# Mutating a nanobody against an archaeal nucleotidyltransferase domain

The surface this nanobody covers is largely helical, bordered by a short loop and strand, and mixes hydrophobic side chains with charged ones. It belongs to a nucleotidyltransferase domain protein from Archaea.

Target sequence: MILMLPKIKNSLKTEKNVLFAYVYGSFARGEADYSDIDIAVFLSKVPKNSADYEARLKQKLERQTGKPVEVRIMNSMPLLLKSRVLKEGKTIFSRNKRARIGFETALIGQYLDFSHLMQEFDQRRLERYGIR

Starting nanobody: QVQLQESGGGSVQAGGSLKLSCAASGRTFSIAAMGWFRQAPGQDREFVATIVGEAFTVYADSVKGRFTISRDNAKNTGYLQMNSLKPEDTAVYYCAASSRPVFREVDEVDYWGQGTQVTVSS

This is the structural model for those sequences.
Amino acid sequence: MILMLPKIKNSLKTEKNVLFAYVYGSFARGEADYSDIDIAVFLSKVPKNSADYEARLKQKLERQTGKPVEVRIMNSMPLLLKSRVLKEGKTIFSRNKRARIGFETALIGQYLDFSHLMQEFDQRRLERYGIR
Amino acid sequence: QVQLQESGGGSVQAGGSLKLSCAASGRTFSIAAMGWFRQAPGQDREFVATIVGEAFTVYADSVKGRFTISRDNAKNTGYLQMNSLKPEDTAVYYCAASSRPVFREVDEVDYWGQGTQVTVSS
Repeated sequence: MILMLPKIKNSLKTEKNVLFAYVYGSFARGEADYSDIDIAVFLSKVPKNSADYEARLKQKLERQTGKPVEVRIMNSMPLLLKSRVLKEGKTIFSRNKRARIGFETALIGQYLDFSHLMQEFDQRRLERYGIR
Repeated sequence: QVQLQESGGGSVQAGGSLKLSCAASGRTFSIAAMGWFRQAPGQDREFVATIVGEAFTVYADSVKGRFTISRDNAKNTGYLQMNSLKPEDTAVYYCAASSRPVFREVDEVDYWGQGTQVTVSS
């Protein structure tokens, strides 16, 4: 992990549209048997062909690290995956701290609203079930 | 304008537990997040955990599964339950607070406590 993170950071510095990025998944958790390095990138503008952008950046990072890398654009990730990246991942690059804090603030608000609603739903289910 | 006071530090054998408390006073309505950092001798202050609102928690990898952060907003008090302590956890633990909803870096913290020593013996 320590030797790979500087290489990833230096590669991401050359990507002008990357505002900030996280490493997450088994590599970020320090698991010895990780299969690849999972990277989430937050972009200033999401490209029209997101898959091509992810593939190009994957190849660039694999050349720099010598390890399998998976890249995902974070801008459009589902709420629960974004939240997991924030809770379990590490910031490995931030070009724009204000943008990162703004994104994290909005995400946490959405997560807390969703979690509160789901907790109320589960409580009502348990109450009905417990009656029976 | 916010003051933070830690308590609950001390010495414990490896494998033991401690619970740290952080009481906030002053203009506490301005606090969105509370958290903990720690500093071992000769090291930089490092992130341990943060709690945003009542339930959004973030942990450093080195403490996940062993430490639990919580917060009682009615008492303006944050807590850090530390289980399965290791000698590597020996440090001064600092309570931190911010008007920003999330922090993981030292420069994102608005208010610091004075620190409480935690010592874990082999």

Every structure and every effect on binding described here comes from computation, not experiment. Residues are numbered sequentially along each chain, not by an antibody scheme, and mutations are always in the binder. Each step is compared with the parent sequence, the best design up to that point. The starting nanobody has no reliably predicted placement on the target.

## Step 1: F to W at position 56, T to P at position 57

With these two CDR2 mutations, predicted binding drops. Tryptophan enlarges the aromatic ring and proline restricts the backbone, but neither design docks convincingly, so contacts cannot explain the loss.

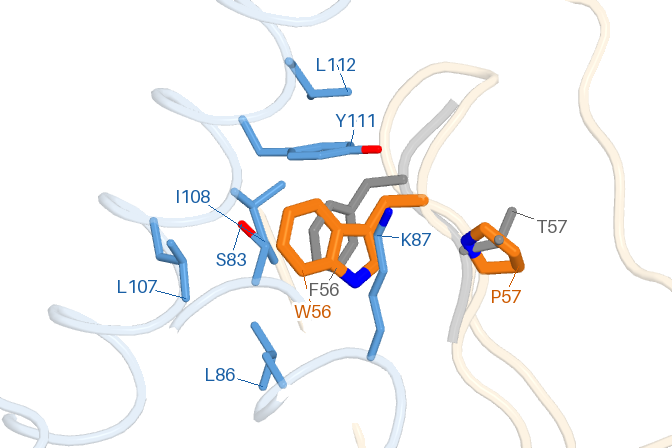
F to W at position 56 and T to P at position 57 near target L86, K87, I108 and Y111, with old side chains gray, new ones orange and target residues blue. Here and below, any dashes link polar atoms that lie close in one sampled model; the description keeps to bonds found in a majority of the models.

## Step 2: R to E at position 104

This charge reversal in CDR3 is computed to be unfavorable. The binder's placement is uncertain both before and after, leaving the cause open.

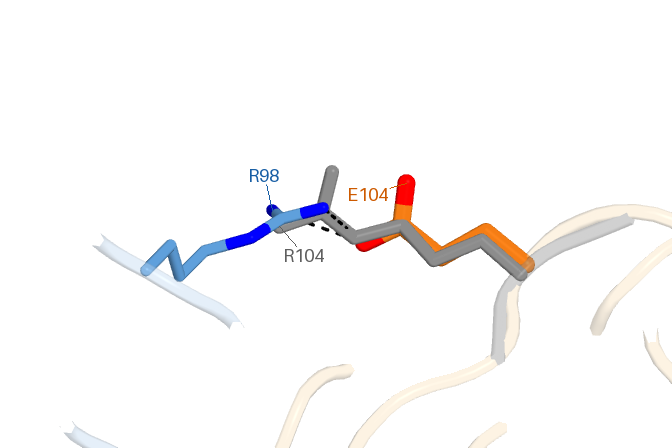
R to E at position 104 with target R98, the old binder laid onto the new pose.

## Step 3: R to Y at position 100

The modelled interface with this CDR3 mutation is better than that of the parent sequence. A credible complex appears, with binder Y100 resting against target K97, R100 and I101. An aromatic ring can lie along the hydrocarbon portions of these side chains, whereas arginine plausibly suffers repulsion from the two positive charges. Y100 is carried forward.

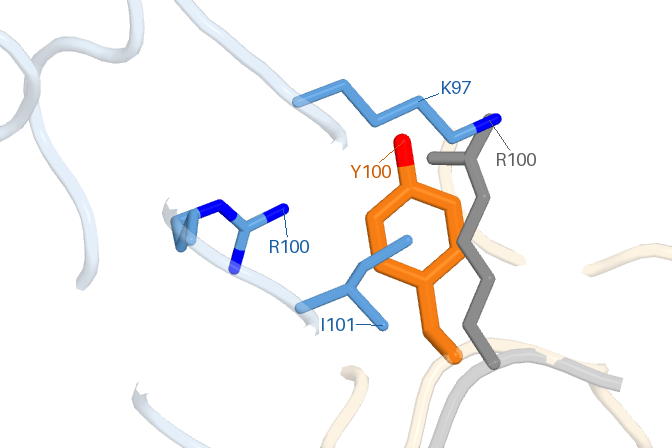
R to Y at position 100 beside target K97, R100 and I101, the old binder laid onto the new pose.

## Step 4: R to K at position 104

The predicted affinity of this variant comes out about even with the parent sequence. Binder R104 hydrogen bonds to the backbone of target L86 and G89 and also packs against L86. Lysine gives up the packing but keeps both bonds, suggesting that donating to backbone carbonyls is the main job here. The parent sequence is unchanged.

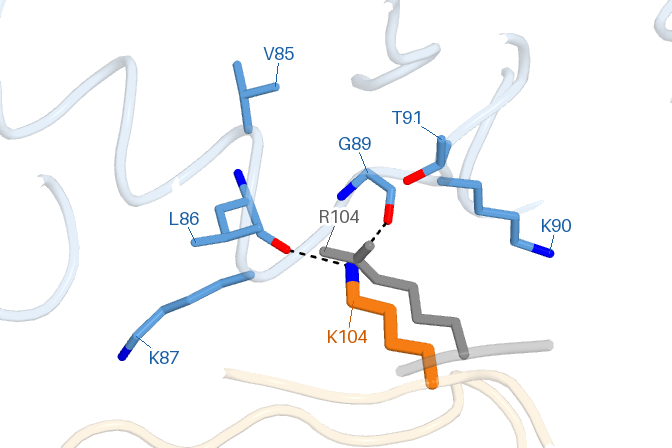
R to K at position 104 beside target L86, K87 and G89.

## Step 5: F to G at position 56, T to V at position 57, Y to H at position 100

With these three mutations, the binder is expected to grip the target far worse, and its placement becomes uncertain. In the parent sequence, F56 lies against target L86, K87, I108 and Y111, while T57 only grazes K87. Glycine removes that ring, and histidine puts a smaller, more polar one at position 100. Either could be costly.

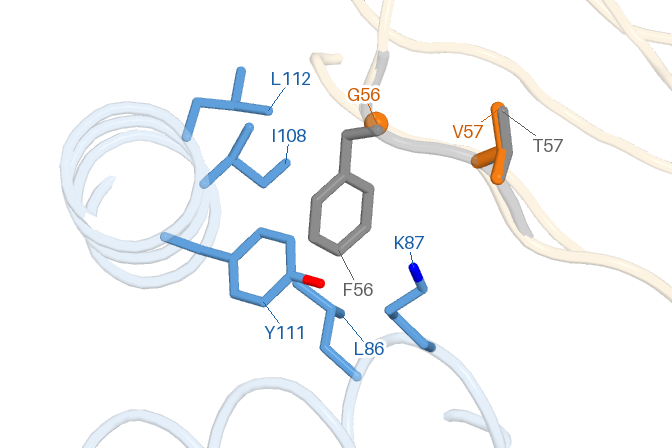
F to G at position 56 and T to V at position 57 near target L86, K87, I108 and Y111, laid onto the earlier pose.

## Step 6: G to L at position 53, V to F at position 102

This pair likely diminishes binding, according to the model, and no dependable complex emerges. Binder G53 in CDR2 has no consistent target contact, while V102 in CDR3 sits against target L86. Both replacements add bulk, so crowding within the loops or against the target is possible.

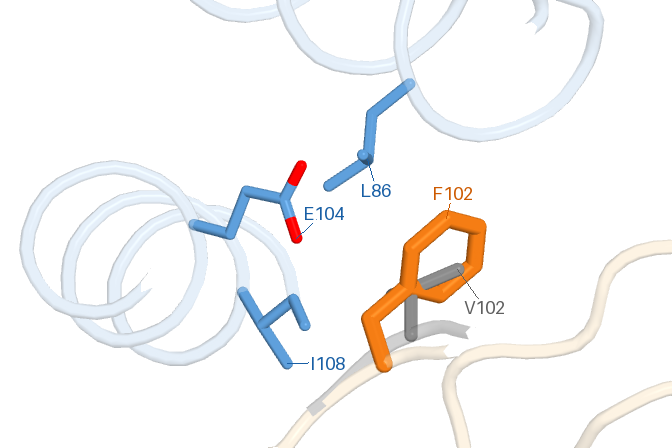
V to F at position 102 near target L86, E104 and I108, laid onto the earlier pose.

## Step 7: Y to W at position 100, P to W at position 101

With two adjacent tryptophans in CDR3, modelled binding falls and the docking becomes unreliable. Binder Y100 and P101 both touch target I101 in the parent sequence. The larger rings may not fit there, and removing proline may loosen the loop.

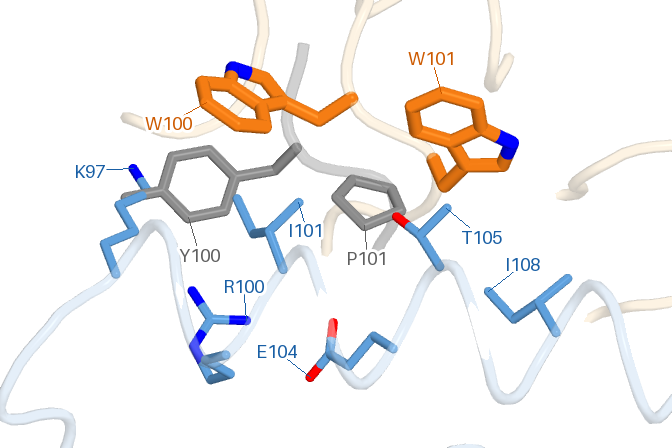
Y to W at position 100 and P to W at position 101 near target K97, R100, I101 and E104.

## Step 8: T to H at position 57, R to M at position 104

The prediction for this pair is strongly unfavorable, with no trustworthy placement. Methionine's side chain cannot donate the hydrogen bonds that binder R104 makes to target L86 and G89. That is a plausible cause, although histidine near target K87 may contribute.

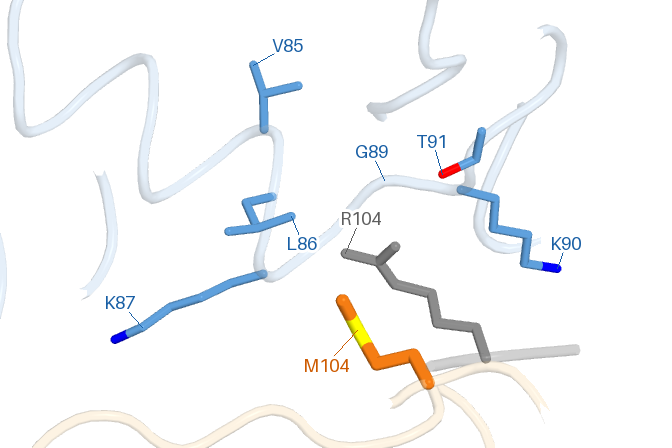
R to M at position 104 beside target L86, K87 and G89.

## Step 9: V to I at position 52, P to L at position 101, R to K at position 104

The computed interface for this trio is worse than that of the parent sequence, and its geometry is uncertain. Lysine alone is neutral in step 4, so suspicion falls on the other two mutations. They alter binder V52, which touches target I108, and the rigid P101, which touches target I101.

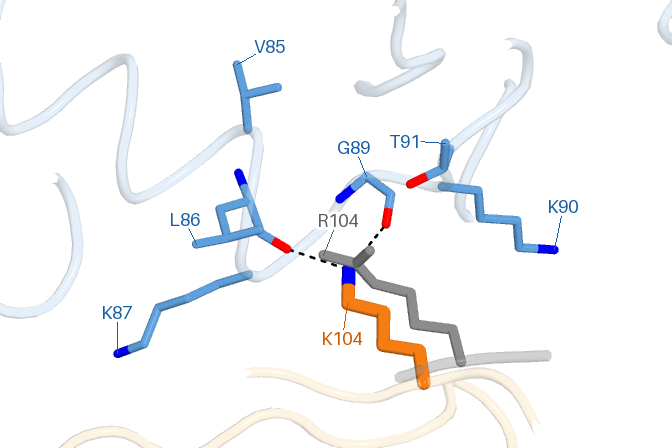
R to K at position 104 near target L86, G89 and K90.

## Step 10: F to R at position 56

This variant's predicted affinity comes out far behind, and the binder no longer settles in a clear position. The single mutation isolates the importance of position 56. Arginine probably fails because it brings a flexible, charged group to the hydrophobic patch of target L86, I108 and Y111, next to positive K87.

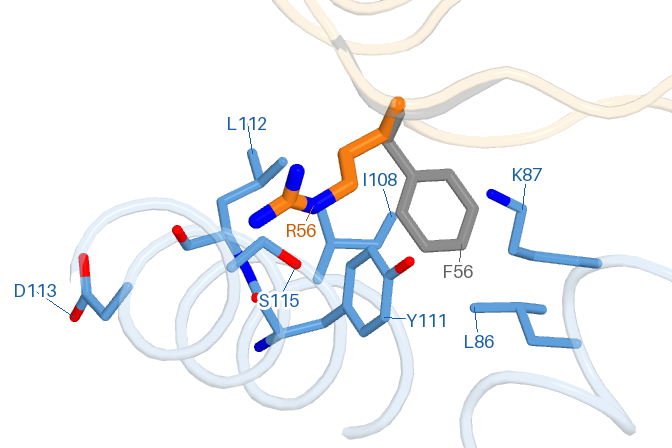
F to R at position 56 near target L86, K87, I108 and Y111, laid onto the earlier pose.

## Step 11: F to K at position 56, V to I at position 102, R to P at position 104

With these mutations, the modelled grip is much weaker and the complex is poorly defined. Lysine again puts charge where the ring sits, proline removes the donor to the target's L86 and G89 backbone, and isoleucine enlarges the residue against L86. Their shares cannot be separated.

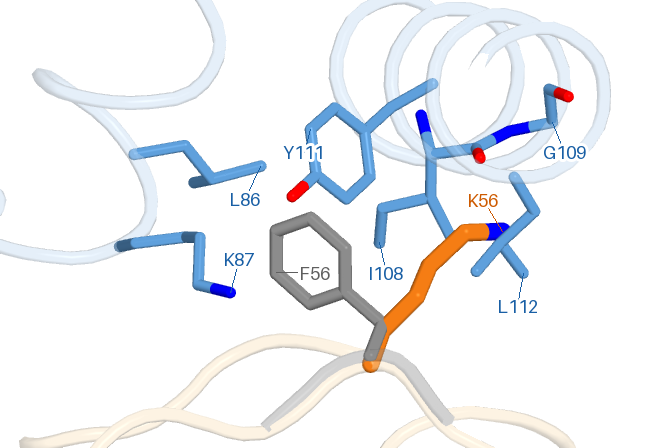
F to K at position 56 near target L86, K87, I108 and Y111, laid onto the earlier pose.

## Step 12: V to P at position 52, F to D at position 56, T to S at position 57

These three CDR2 mutations are predicted to diminish binding greatly, leaving no convincing placement. Aspartate is short and charged, a poor substitute for a ring against target I108 and Y111. Proline may also distort the backbone where binder V52 meets I108.

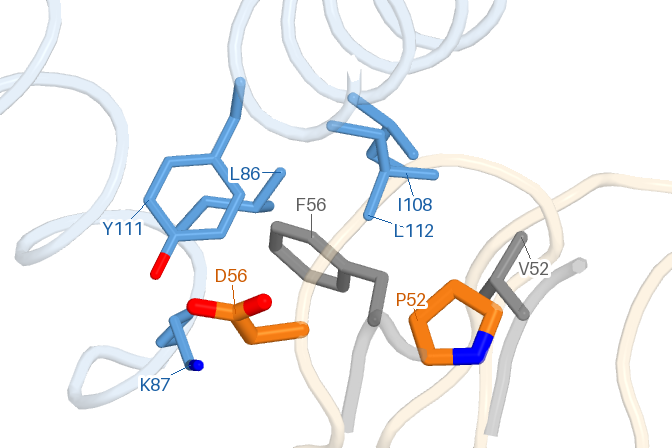
F to D at position 56 and V to P at position 52 near target L86, I108 and Y111, laid onto the earlier pose.

## Step 13: F to Y at position 56, R to K at position 104

With this conservative pair, predicted binding rises. Binder Y56 keeps the contacts with target K87, I108 and Y111, and trades L86 for L112. Binder K104 hydrogen bonds to the backbone of target K87 as well as L86 and G89. Because lysine alone is neutral, the gain probably involves tyrosine, alone or in cooperation with it. Both mutations enter the parent sequence.

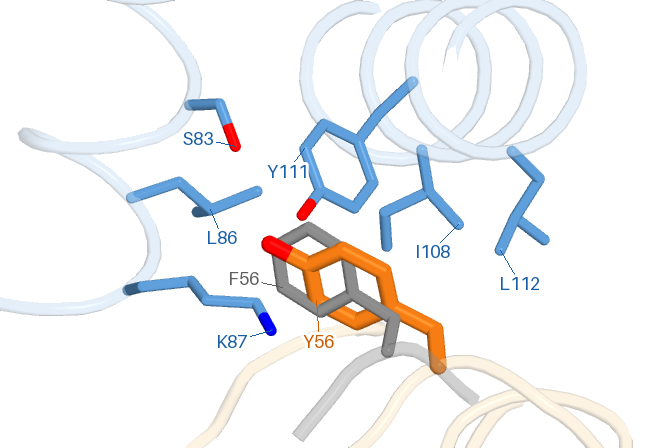
F to Y at position 56 beside target K87, I108, Y111 and L112.

## Step 14: Y to G at position 56, S to K at position 99, V to G at position 102

The computed verdict on this trio is strongly unfavorable, and the docking is again uncertain. The glycines remove the ring at position 56 and the side chain that meets target L86. Binder S99 hydrogen bonds to target K97, so lysine there may also set like charges together.

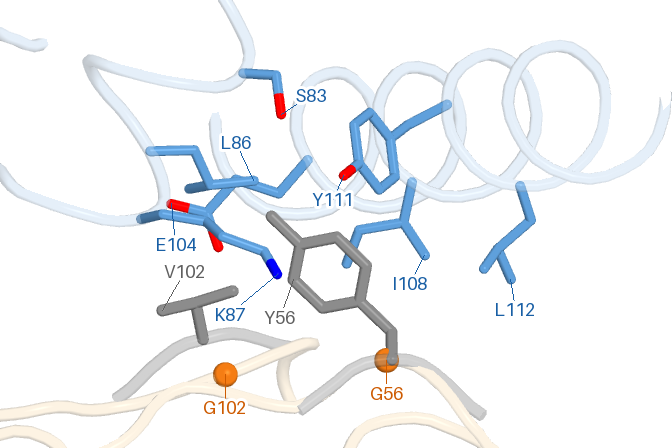
Y to G at position 56 and V to G at position 102 near target L86, E104, I108 and Y111, laid onto the earlier pose.

## Step 15: V to I at position 102

The modelled interface with this one extra methylene is far worse than that of the parent sequence. Binder V102 packs against target L86, and its backbone hydrogen bonds to target R100 and E104. I102 loses these interactions and lies against target E104 and I108 instead, while binder A55 loses contact with target L112. In this setting, the larger side chain seems to shift the fit of both loops.

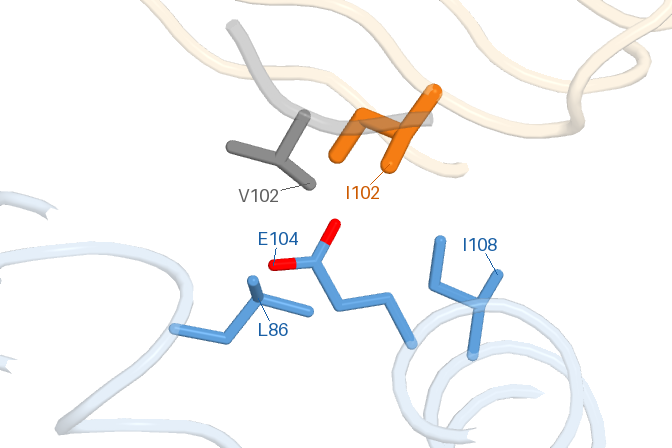
V to I at position 102 among target L86, E104 and I108.

## Step 16: A to S at position 55

The predicted affinity of this CDR2 variant comes out roughly level. Alanine packs against target L112, whereas the more polar serine only brushes it, so this contact appears to contribute little. The parent sequence stays as it is.

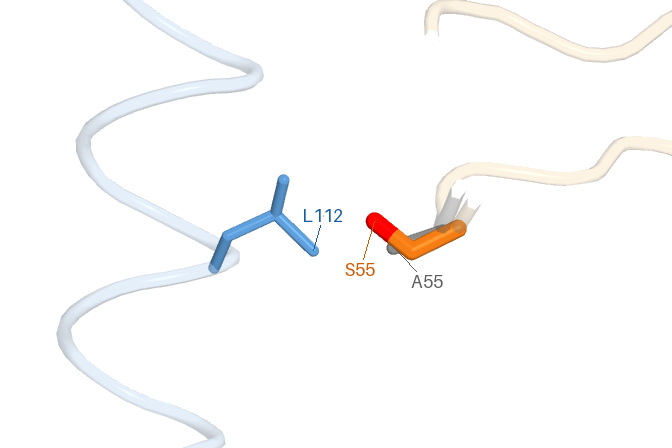
A to S at position 55 beside target L112.

## Step 17: V to Y at position 52, A to S at position 55, V to I at position 102

With these mutations together, the binder is predicted to grip the target far better. Binder Y52 takes over valine's contact with target I108, and S55 just brushes L112. I102 now packs against target L86, though without V102's backbone hydrogen bonds. Binder P101 moves from target I101 to I108, and Y56 leaves target K87.

Alone, I102 is predicted to be very damaging and S55 neutral. The larger Y52 may reseat the loops so that isoleucine fits, but it is never tested alone, and the credit belongs to the combination. All three mutations are carried forward.

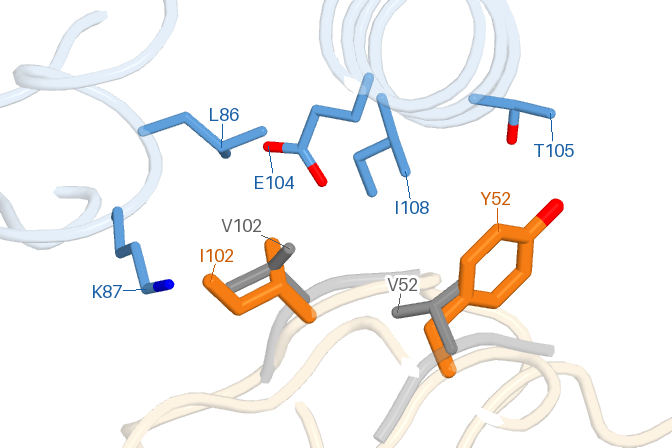
V to I at position 102 and V to Y at position 52 near target L86, E104 and I108.

## Step 18: I to Y at position 102

According to the model, this mutation sharply diminishes binding, and the placement becomes unreliable. Binder I102 meets target L86 with a compact aliphatic side chain. Tyrosine is probably too long or too polar for that space, which is consistent with the loss in step 6, where phenylalanine is one of two mutations. The parent sequence is retained.

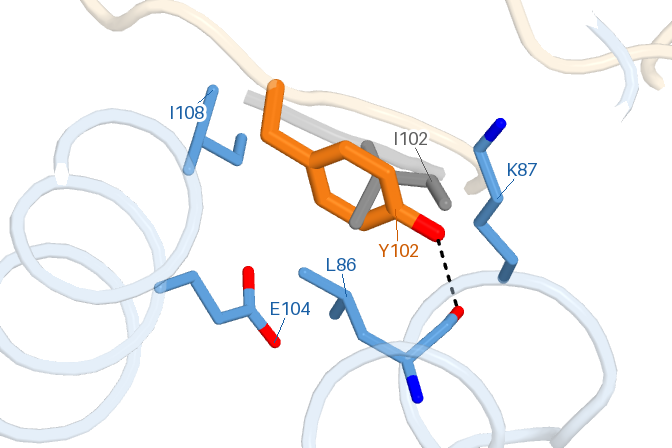
I to Y at position 102 near target L86, K87, E104 and I108.

## The resulting design

The best design is that of step 17, which differs from the start by Y52, S55, Y56, Y100, I102 and K104. Its predicted binding is far better than the starting nanobody's, and its interface is modelled with confidence.

Final sequence: QVQLQESGGGSVQAGGSLKLSCAASGRTFSIAAMGWFRQAPGQDREFVATIYGESYTVYADSVKGRFTISRDNAKNTGYLQMNSLKPEDTAVYYCAASSYPIFKEVDEVDYWGQGTQVTVSS

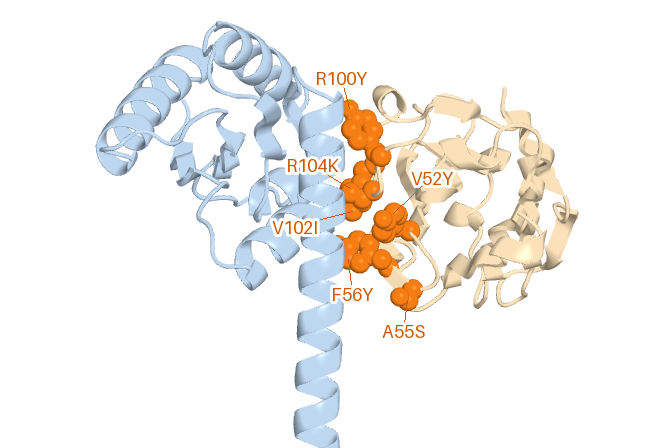
The final complex, with the target pale blue, the binder pale orange and side chains that differ from the start as orange spheres.

## What this target wants from a binder

The predictions favor aromatic rings at two sites. Binder position 56 covers target I108 and Y111 and does best with tyrosine, while tyrosine at position 100 lies along target K97, R100 and I101. Binder Y52 and P101 add packing against target I108. Position 102 favors a compact aliphatic residue against target L86: valine, or isoleucine when accompanied by Y52 and S55. Position 104 favors lysine or arginine, donating hydrogen bonds to the target backbone around G89.

Polar contacts complete the modelled interface. Binder E105, E108 and D110 form salt bridges with target K90, R100 and K97, respectively, though none is tested by mutation. Binder E108 also hydrogen bonds to target T91, S99 to target K97, and the T57 backbone to target K87, against which binder V58 packs.

The predictions argue against charge or glycine at position 56, arginine at 100, aromatic bulk at 102 and loss of the donor at 104, although several of these warnings rest on combined mutations. They also favor judging positions 52, 55 and 102 together, since the same isoleucine can fare very differently as its neighbors change.